How does a small protein hold on to a helical surface where oily side chains lie among charged ones? It has to cover the first kind while finding partners, or leaving water, for the second. That is the problem posed by our target, a phage tail assembly protein from Rhodobacterales, whose sequence here may be just one domain.

The target reads: MTRLIQPIHRGETVIAEVAVRKPDTGAMRGLKLTDVLQMDVNSMVRLLPRVTEPALMPSEVEALELPDLLALSSEVVGFFMTAEQIRQERATLQ

Our starting minibinder, 91 residues long, reads: MSEEELRAIERRAEVELRRAAKFADKSAMEVEDDEEFDEWFEENFEILKNSAINFLRVVYRFSEEELEFAREFLERKREENREKFRWLLSQ

Co-folded model of the target and the binder:
Amino acid sequence: MTRLIQPIHRGETVIAEVAVRKPDTGAMRGLKLTDVLQMDVNSMVRLLPRVTEPALMPSEVEALELPDLLALSSEVVGFFMTAEQIRQERATLQ
Amino acid sequence: MSEEELRAIERRAEVELRRAAKFADKSAMEVEDDEEFDEWFEENFEILKNSAINFLRVVYRFSEEELEFAREFLERKREENREKFRWLLSQ
């Protein structure tokens, strides 16, 4: 669970904590992994609604405070960046 | 930690600070004078630093020792980064 610095208000409902789950193939539909790994904002606006619990609306993602957007996006990248590094056999000394 | 390992941590921390700053860039583009810039910097540097540290923890799985070193390094570079951004914005 990631606690939002600025909770999201849906009328009387307040969302103060958001869980991010590992994206599956369906969640990545229409998205490029390279854009997600670069934390492209348009990609995050489309992806975060698919992988957050409670599911965030795209407009809510666009309105997130900077630290909240960065925290949720980092959780997403963490699921992919490690797997991508293993697959690519990159030298770590550069 | 060896000197080579410490330099690698420093480089990665600076990269991740720059990545976090990418998200703040649109608000920085509206800064018109030095006082407004300093206010922006004071409001955002700690946020950017904490974001970079969180990225190192979550994505690169840095140990607590490495994170502590990175945090101290970025704080030591606070004024250097302030002047670097100030200079670049004056271009």
């Amino acid at each position: 669970m990631t606690r939002l610095i600025q909770p999201i208000h849906r009328g009387e409902t307040v969302i103060a904590e958001v869980a991010v789950r590992k994206p599956d193939t369906g969640a990545m539909r229409g998205l490029k992994l390279t854009d997600v790994l670069q934390m492209d904002v348009n990609s995050m606006v489309r992806l975060l609604p698919r992988v957050t619990e409670p599911a965030l609306m795209p407009s809510e993602v666009e309105a997130l405070e900077l630290p909240d957007l960065l925290a949720l996006s980092s959780e997403v990248v963490g699921f992919f960046m490690t797997a991508e590094q293993i697959r690519q056999e990159r030298a770590t000394l550069q | 930690m060896s000197e080579e390992e410490l330099r690698a941590i420093e480089r990665r921390a600076e990269v991740e600070l720059r990545r976090a700053a990418k998200f703040a860039d649109k608000s920085a583009m509206e800064v018109e004078d030095d006082e407004e810039f300093d206010e922006w910097f004071e409001e955002n540097f700690e946020i950017l630093k904490n974001s970079a540290i969180n990225f190192l923890r979550v994505v690169y799985r840095f140990s607590e020792e490495e994170l502590e070193f990175a945090r101290e390094f970025l704080e030591r570079k606070r004024e250097e980064n302030r002047e670097k951004f100030r200079w670049l914005l004056s271009q």

Every structure and every judgement of binding here comes from computation, not measurement. The starting design cannot be placed on the target with confidence. Each step mutates the binder and compares the result with the incumbent, the best design so far.

## Step 1: position 54

Is asparagine 54 to tyrosine an upgrade over the starting design? Yes, binding is predicted to improve. The binder now docks convincingly, with Tyr54, on its second helix, lying against the target's Ala71 and Ser74 and hydrogen bonding to Glu75. Tyrosine plausibly suits this spot because its ring covers small residues while its hydroxyl can reach a carboxylate. This variant becomes the incumbent.

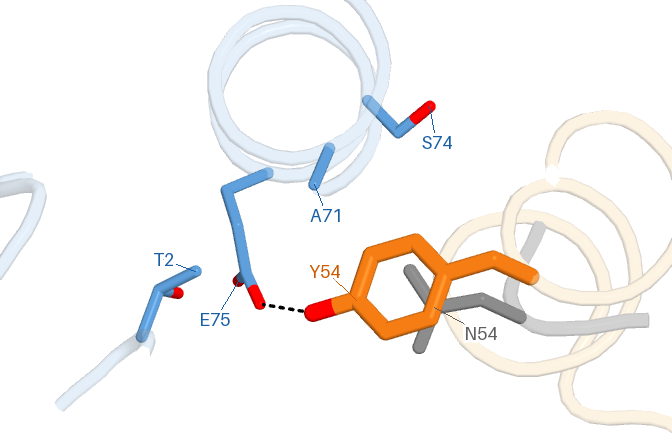
Asparagine 54 to tyrosine, with the old side chain in gray, the new in orange, and the target's Thr2, Ala71, Ser74 and Glu75 in blue. Here and below, any dashes link polar atoms that lie close in one sampled model; the description keeps to bonds found in a majority of the models.

## Step 2: position 60

True or false: tyrosine 60 to leucine weakens the binder? True, the modelled binding is weaker. Tyr60, on the second helix, rests against the target's Glu89, whereas the leucine variant has no reliable placement. Perhaps the shorter, wholly nonpolar side chain is a poor neighbour for glutamate. Tyrosine stays.

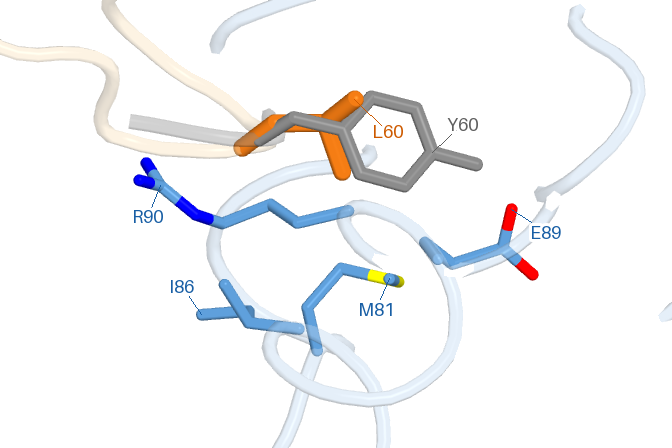
Tyrosine 60 to leucine, beside the target's Met81, Ile86, Glu89 and Arg90.

## Step 3: positions 5 and 44

What verdict would you give glutamate 5 to aspartate together with asparagine 44 to threonine? Unfavourable; predicted binding goes down. The binder's Glu5, on the first helix, touches the target's Gln94, while Asn44, on the second, has no lasting partner. The variant's docking is uncertain, and we cannot apportion blame between the mutations. Neither is kept.

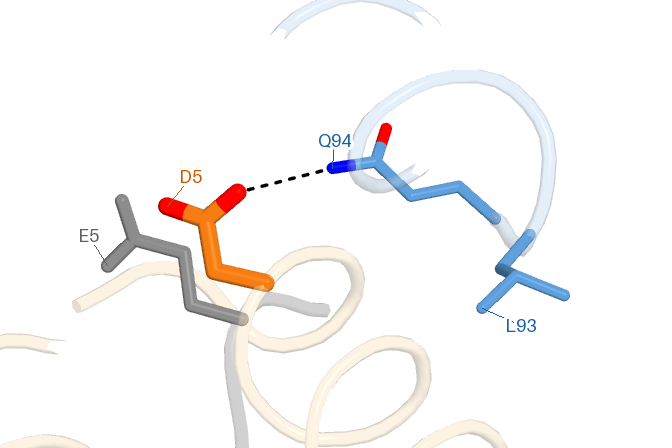
Glutamate 5 to aspartate, near the target's Leu93 and Gln94.

## Step 4: position 60

Does tyrosine 60 to histidine upgrade the incumbent? No, it is a large predicted downgrade. Where tyrosine lies against the target's Glu89, histidine leaves us without a trustworthy complex. A smaller ring is apparently no substitute, so reach may matter here as well as aromatic character.

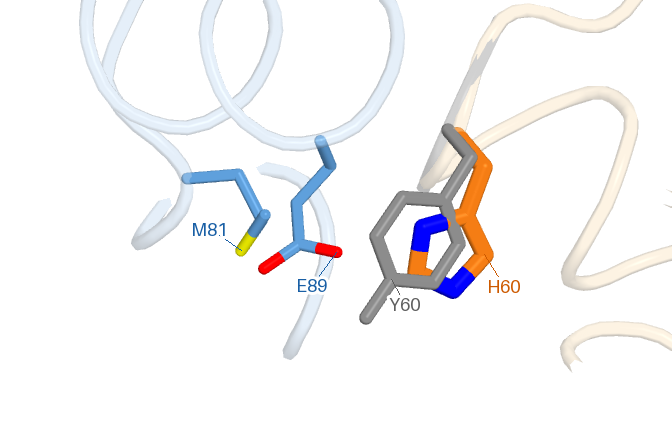
Tyrosine 60 to histidine, laid onto the earlier design's pose, with the target's Met81 and Glu89.

## Step 5: position 2

Serine 2 to arginine makes a weaker binder: true or false? False; computed binding barely shifts. Neither side chain, in the loop at the binder's beginning, keeps hold of the target, so the added charge seems to have nothing to work on. The incumbent stands.

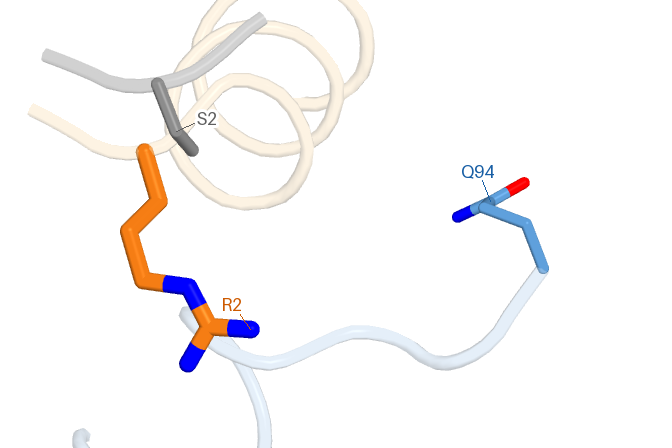
Serine 2 to arginine, with the target's Gln94.

## Step 6: position 19

How would you judge arginine 19 to isoleucine? Very unfavourably; predicted binding falls sharply. Arg19, on the first helix, only grazes the target's Leu37, Gln38 and Met39, yet with isoleucine the docking becomes unreliable. Such light contacts hardly explain so large a loss. We keep arginine.

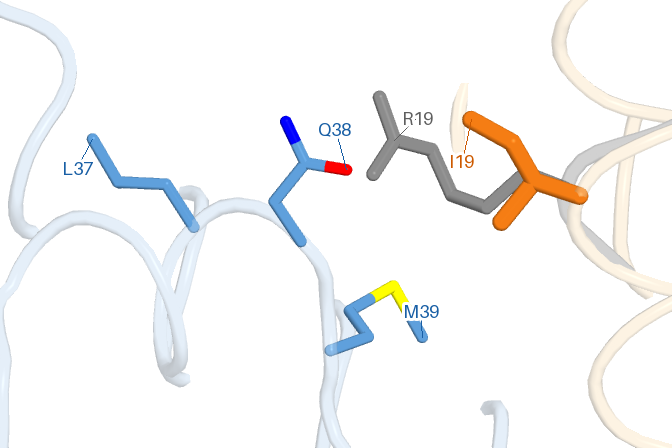
Arginine 19 to isoleucine, overlaid on the earlier design's pose, by the target's Leu37, Gln38 and Met39.

## Step 7: position 23

Is phenylalanine 23 to leucine an upgrade? No, the prediction is a sideways move. From the first helix, Phe23 reaches an oily patch formed by the target's Met39, Val41, Leu66, Leu69 and Leu70. Leucine retains only Met39 and Leu70, which may be enough in this design. Phenylalanine remains.

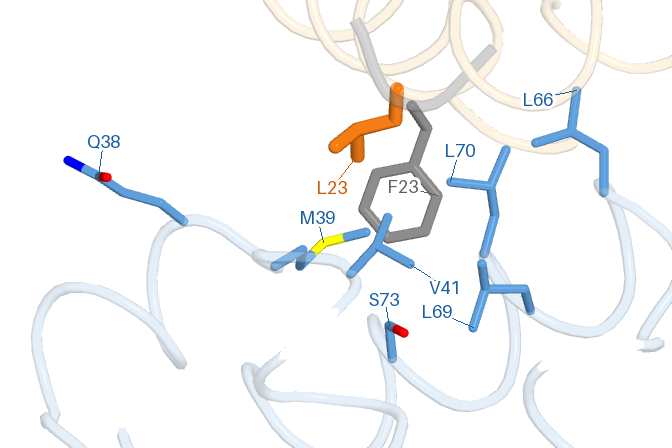
Phenylalanine 23 to leucine, among target residues including Met39, Val41, Leu66, Leu69 and Leu70.

## Step 8: positions 27 and 62

True or false: serine 27 to leucine, with phenylalanine 62 to tyrosine, weakens binding? False; the binder is predicted to become much stronger. On the first helix, Ser27 has no steady partner, but Leu27 meets the target's Leu69. In the loop after the second helix, Phe62 lies against the target's Leu93, whereas Tyr62 lies against Arg90. The binder's Ile47 also gains the target's Leu66.

Leucine plausibly extends the oily contact, and tyrosine offers a more polar ring to a charged neighbour, but we cannot credit either alone. Both enter the new incumbent.

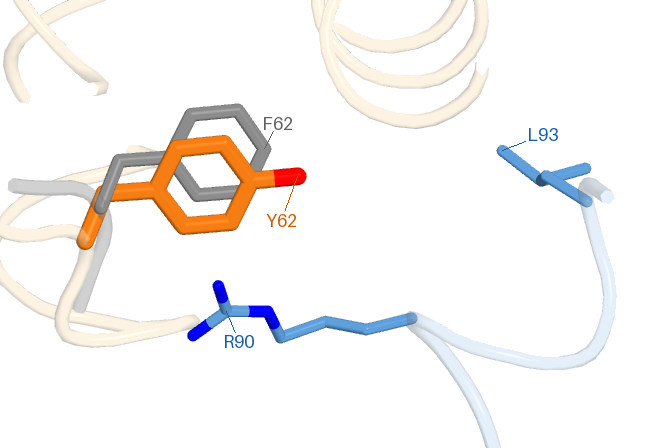
Phenylalanine 62 to tyrosine, with the target's Arg90 and Leu93.

## Step 9: position 12

What is your verdict on arginine 12 to tryptophan? Unfavourable; modelled binding declines. Arg12, on the first helix, forms a salt bridge with the target's Glu89. Tryptophan instead leans on the target's Arg87, Arg90 and Ala91. Meanwhile the binder's Tyr60 loses Glu89, its Arg61 loses Ile86, and its Glu66 loses a salt bridge to Arg90. New packing apparently cannot repay the disturbed network, and arginine stays.

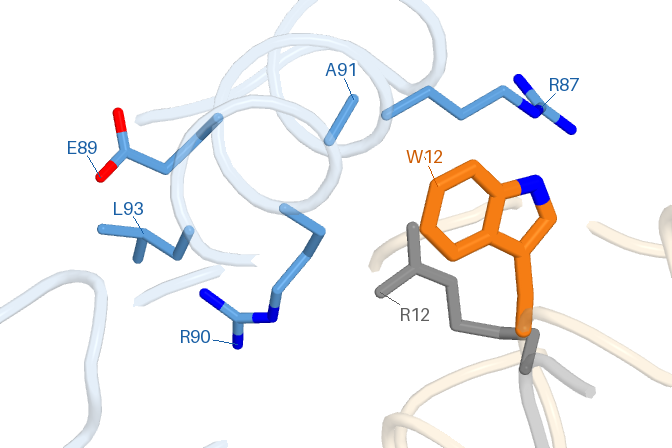
Arginine 12 to tryptophan, near the target's Arg87, Glu89, Arg90, Ala91 and Leu93.

## Step 10: position 20

Would alanine 20 to tyrosine be an upgrade? No, it is a steep downgrade in predicted binding. Ala20, on the first helix, just brushes the target's Leu70, and tyrosine presses against it more fully. But the binder's Arg19 loses Met39, its Ala24 loses Leu66, and its Leu27 shifts from Leu69 to Leu66. The ring probably wedges the helix out of position, so we retain alanine.

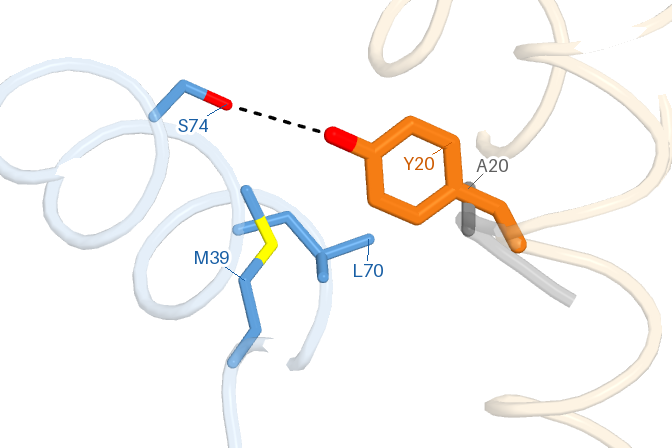
Alanine 20 to tyrosine, with the target's Met39, Leu70 and Ser74.

## Step 11: position 60

True or false: tyrosine 60 to leucine weakens the present incumbent? True, and by a wide computed margin. Tyr60 now touches the target's Met81 and Glu89, with a backbone hydrogen bond to Arg90. Leucine preserves the latter two but misses Met81. Although the binder's Val59 gains Ser74, its Phe23, Leu27 and Ile47 lose Met39, Leu69 and Leu66 respectively. Tyrosine, which we keep, may help seat the whole binder.

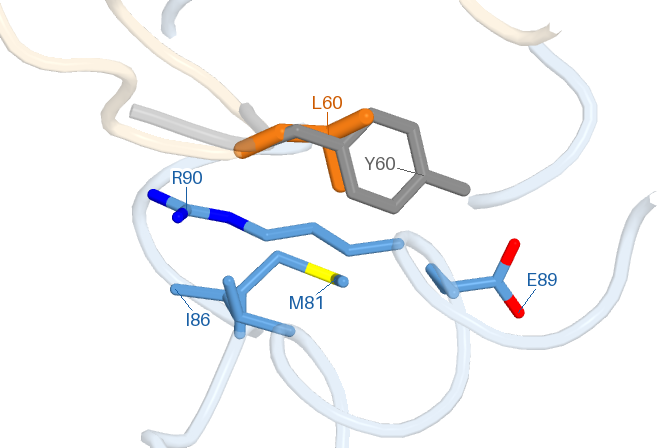
Tyrosine 60 to leucine, alongside the target's Met81, Ile86, Glu89 and Arg90.

## Step 12: positions 8 and 20

How do you rate alanine 8 to glycine plus alanine 20 to tyrosine? Very unfavourable; expected binding drops steeply. On the first helix, Ala8 skims the target's Arg90 and Gln94, and glycine skims Leu93. Tyr20 again presses on the target's Leu70. The binder's Val58 gains Glu75, but its Ala24 and Ile47 lose Leu66 and its Leu27 loses Leu69. Tyr20 alone does similar damage, so glycine need not be at fault. Both are dropped.

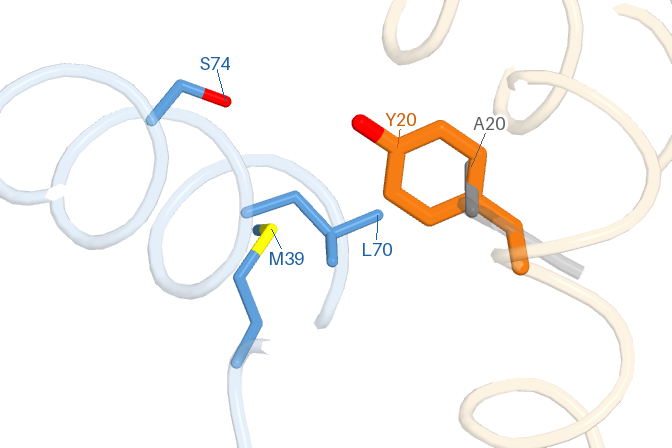
Alanine 20 to tyrosine, next to the target's Met39, Leu70 and Ser74.

## Step 13: positions 12 and 60

Is arginine 12 to tryptophan with tyrosine 60 to leucine an upgrade? No, the prediction is a major downgrade. Both original side chains engage the target's Glu89, and with both replaced there is no dependable docking. Each mutation also hurts separately, and the incumbent holds.

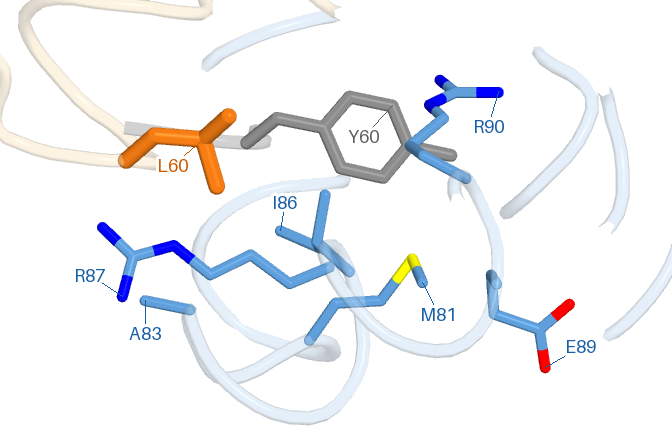
Tyrosine 60 to leucine, with target residues including Met81, Ile86, Glu89 and Arg90.

## Step 14: position 19

Arginine 19 to histidine weakens the binder: true or false? True, predicted binding is far weaker. In this incumbent Arg19 lies against the target's Met39, while the histidine variant cannot be placed with confidence. Since isoleucine also fares badly, we may infer that arginine's length or charge matters, and it stays.

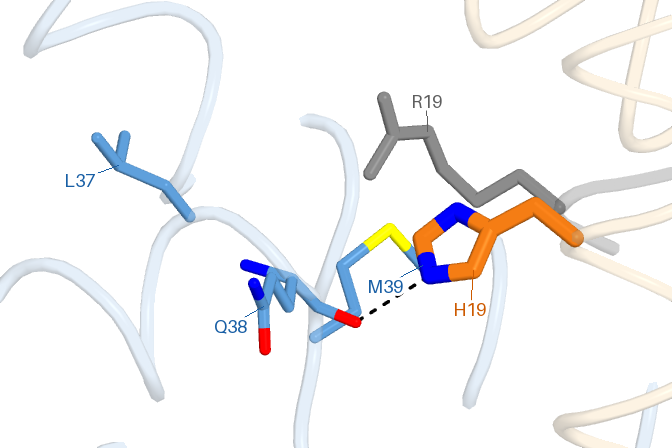
Arginine 19 to histidine, near the target's Leu37, Gln38 and Met39.

## Step 15: position 69

What verdict does phenylalanine 69 to tyrosine deserve? Neutral; computed binding is flat. This position, on the binder's third helix, makes no sustained contact with the target in either form, which probably explains why an extra hydroxyl matters so little. It is not carried forward.

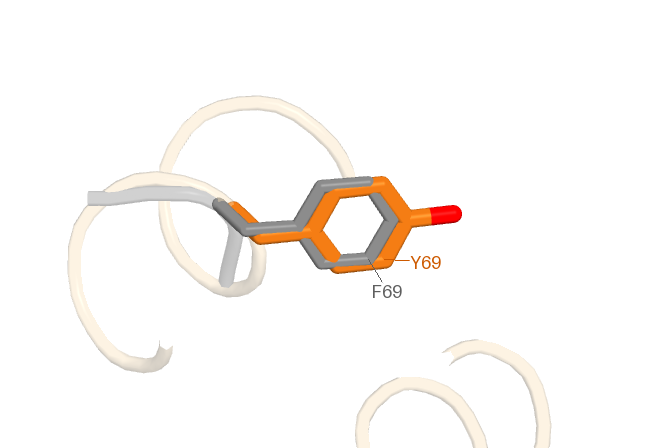
Phenylalanine 69 to tyrosine, with no target residue close enough to draw.

## Step 16: positions 26 and 28

Do lysine 26 to valine and alanine 28 to glycine make an upgrade? No, they are a predicted downgrade. Lys26, on the first helix, grazes the target's Val41, and valine sits more firmly against it. The binder's loop position 28 has no regular partner either way. These contacts do not explain the loss, though valine is a poorer helix former and glycine adds flexibility. We keep neither.

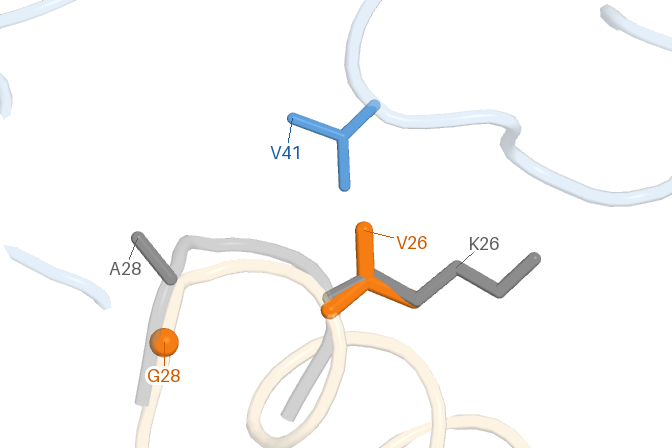
Lysine 26 to valine and alanine 28 to glycine, with the target's Val41.

## Step 17: positions 12 and 20

True or false: arginine 12 to tryptophan plus alanine 20 to tyrosine weakens binding? True; it is modelled as much weaker. Large rings replace both the salt bridge to the target's Glu89 and the light touch on its Leu70, and no credible placement emerges. That agrees with each mutation's separate result, and the incumbent remains.

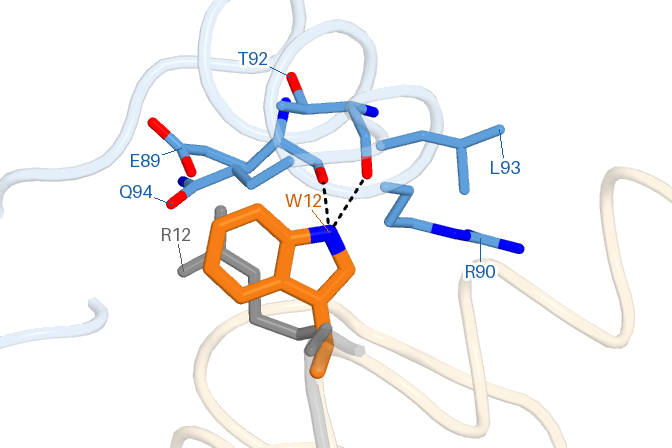
Arginine 12 to tryptophan, with the target's Glu89, Arg90, Thr92, Leu93 and Gln94.

## Step 18: position 23

How would you judge phenylalanine 23 to methionine? Strongly unfavourable; predicted binding goes well down. Both side chains touch the target's Met39, Val41, Leu69 and Leu70, and the binder's Tyr60 even gains Ile86, so the contacts offer no explanation. Methionine's flexibility might cost more than phenylalanine's ring or leucine's compact branch, though leucine was tried in an earlier incumbent. Phenylalanine stays.

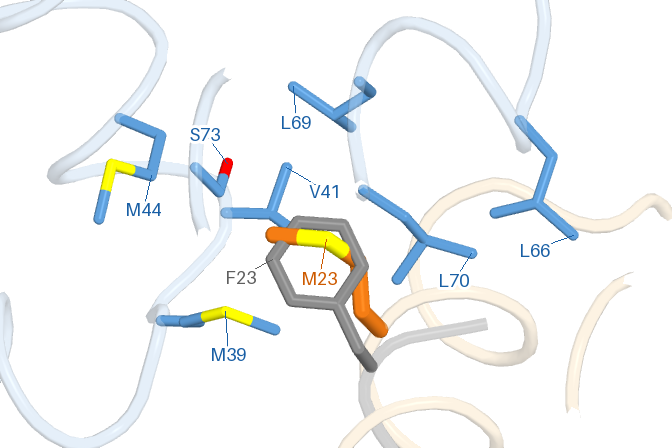
Phenylalanine 23 to methionine, among target residues including Met39, Val41, Leu69 and Leu70.

## Step 19: positions 15 and 60

Is valine 15 to lysine with tyrosine 60 to leucine an upgrade? No, it is a downgrade in expected binding. Position 15, on the first helix, has no steady target partner as either residue. Leu60 touches the target's Glu89 and Arg90 and keeps the backbone hydrogen bond, while the binder's Val59 gains Ser74. Once more, however, leucine misses the target's Met81. The loss is milder than with Leu60 alone, but neither mutation is kept.

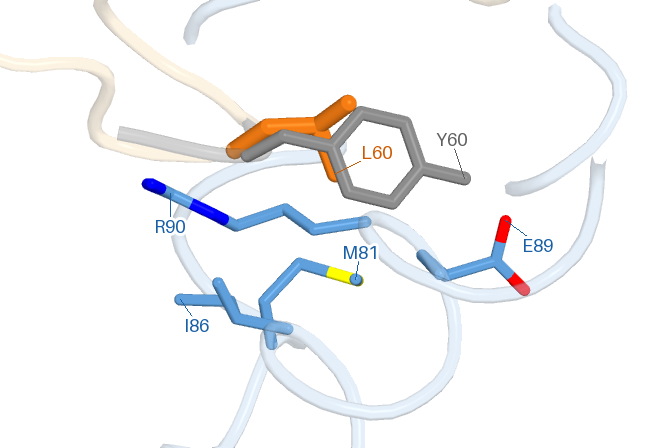
Tyrosine 60 to leucine, shown with the target's Met81, Ile86, Glu89 and Arg90.

## What does this target want?

The best design is the incumbent from step 8, carrying asparagine 54 to tyrosine, serine 27 to leucine and phenylalanine 62 to tyrosine. It has a confidently modelled interface and is predicted to bind far better than the starting design.

Its sequence reads: MSEEELRAIERRAEVELRRAAKFADKLAMEVEDDEEFDEWFEENFEILKNSAIYFLRVVYRYSEEELEFAREFLERKREENREKFRWLLSQ

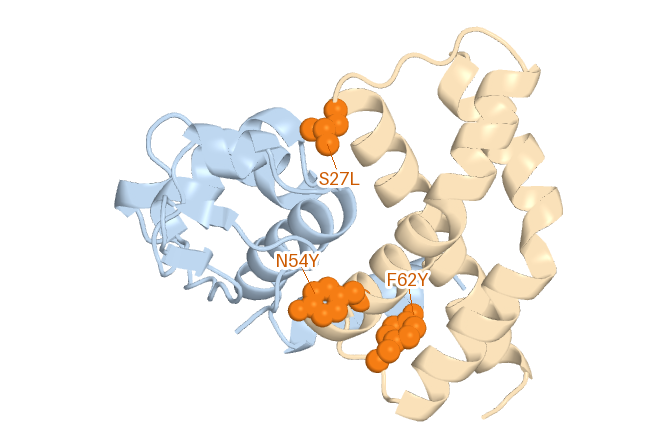
The whole final complex, with the target in pale blue, the binder in pale orange, and side chains that differ from the start as orange spheres.

Over the target's oily patch of Met39, Val41, Leu66, Leu69 and Leu70, the predictions favour nonpolar side chains: the binder's Phe23, Leu27 and Ile47, with a small alanine at 20 and a long arginine at 19 beside Met39. Along the target's stretch from Ala71 to Met81, they favour Tyr54, which both packs and hydrogen bonds to Glu75, accompanied by the binder's Phe55, Val58 and Val59, which were never varied.

At the target's charged Glu89 and Arg90, the favoured design supplies opposite charges, Arg12 and Glu66 respectively, and two tyrosines: Tyr60 spanning Met81 and Glu89, and Tyr62 against Arg90. The benefit of Tyr62 and Leu27 is seen only as a pair.

And what should a binder avoid? The predictions argue against a bulky ring at 12 or 20, shorter side chains at 19 or 60, and methionine at 23, while the mutations at 2 and 69, off the interface, buy nothing. Above all, they favour a new contact when it leaves its neighbours' contacts in place.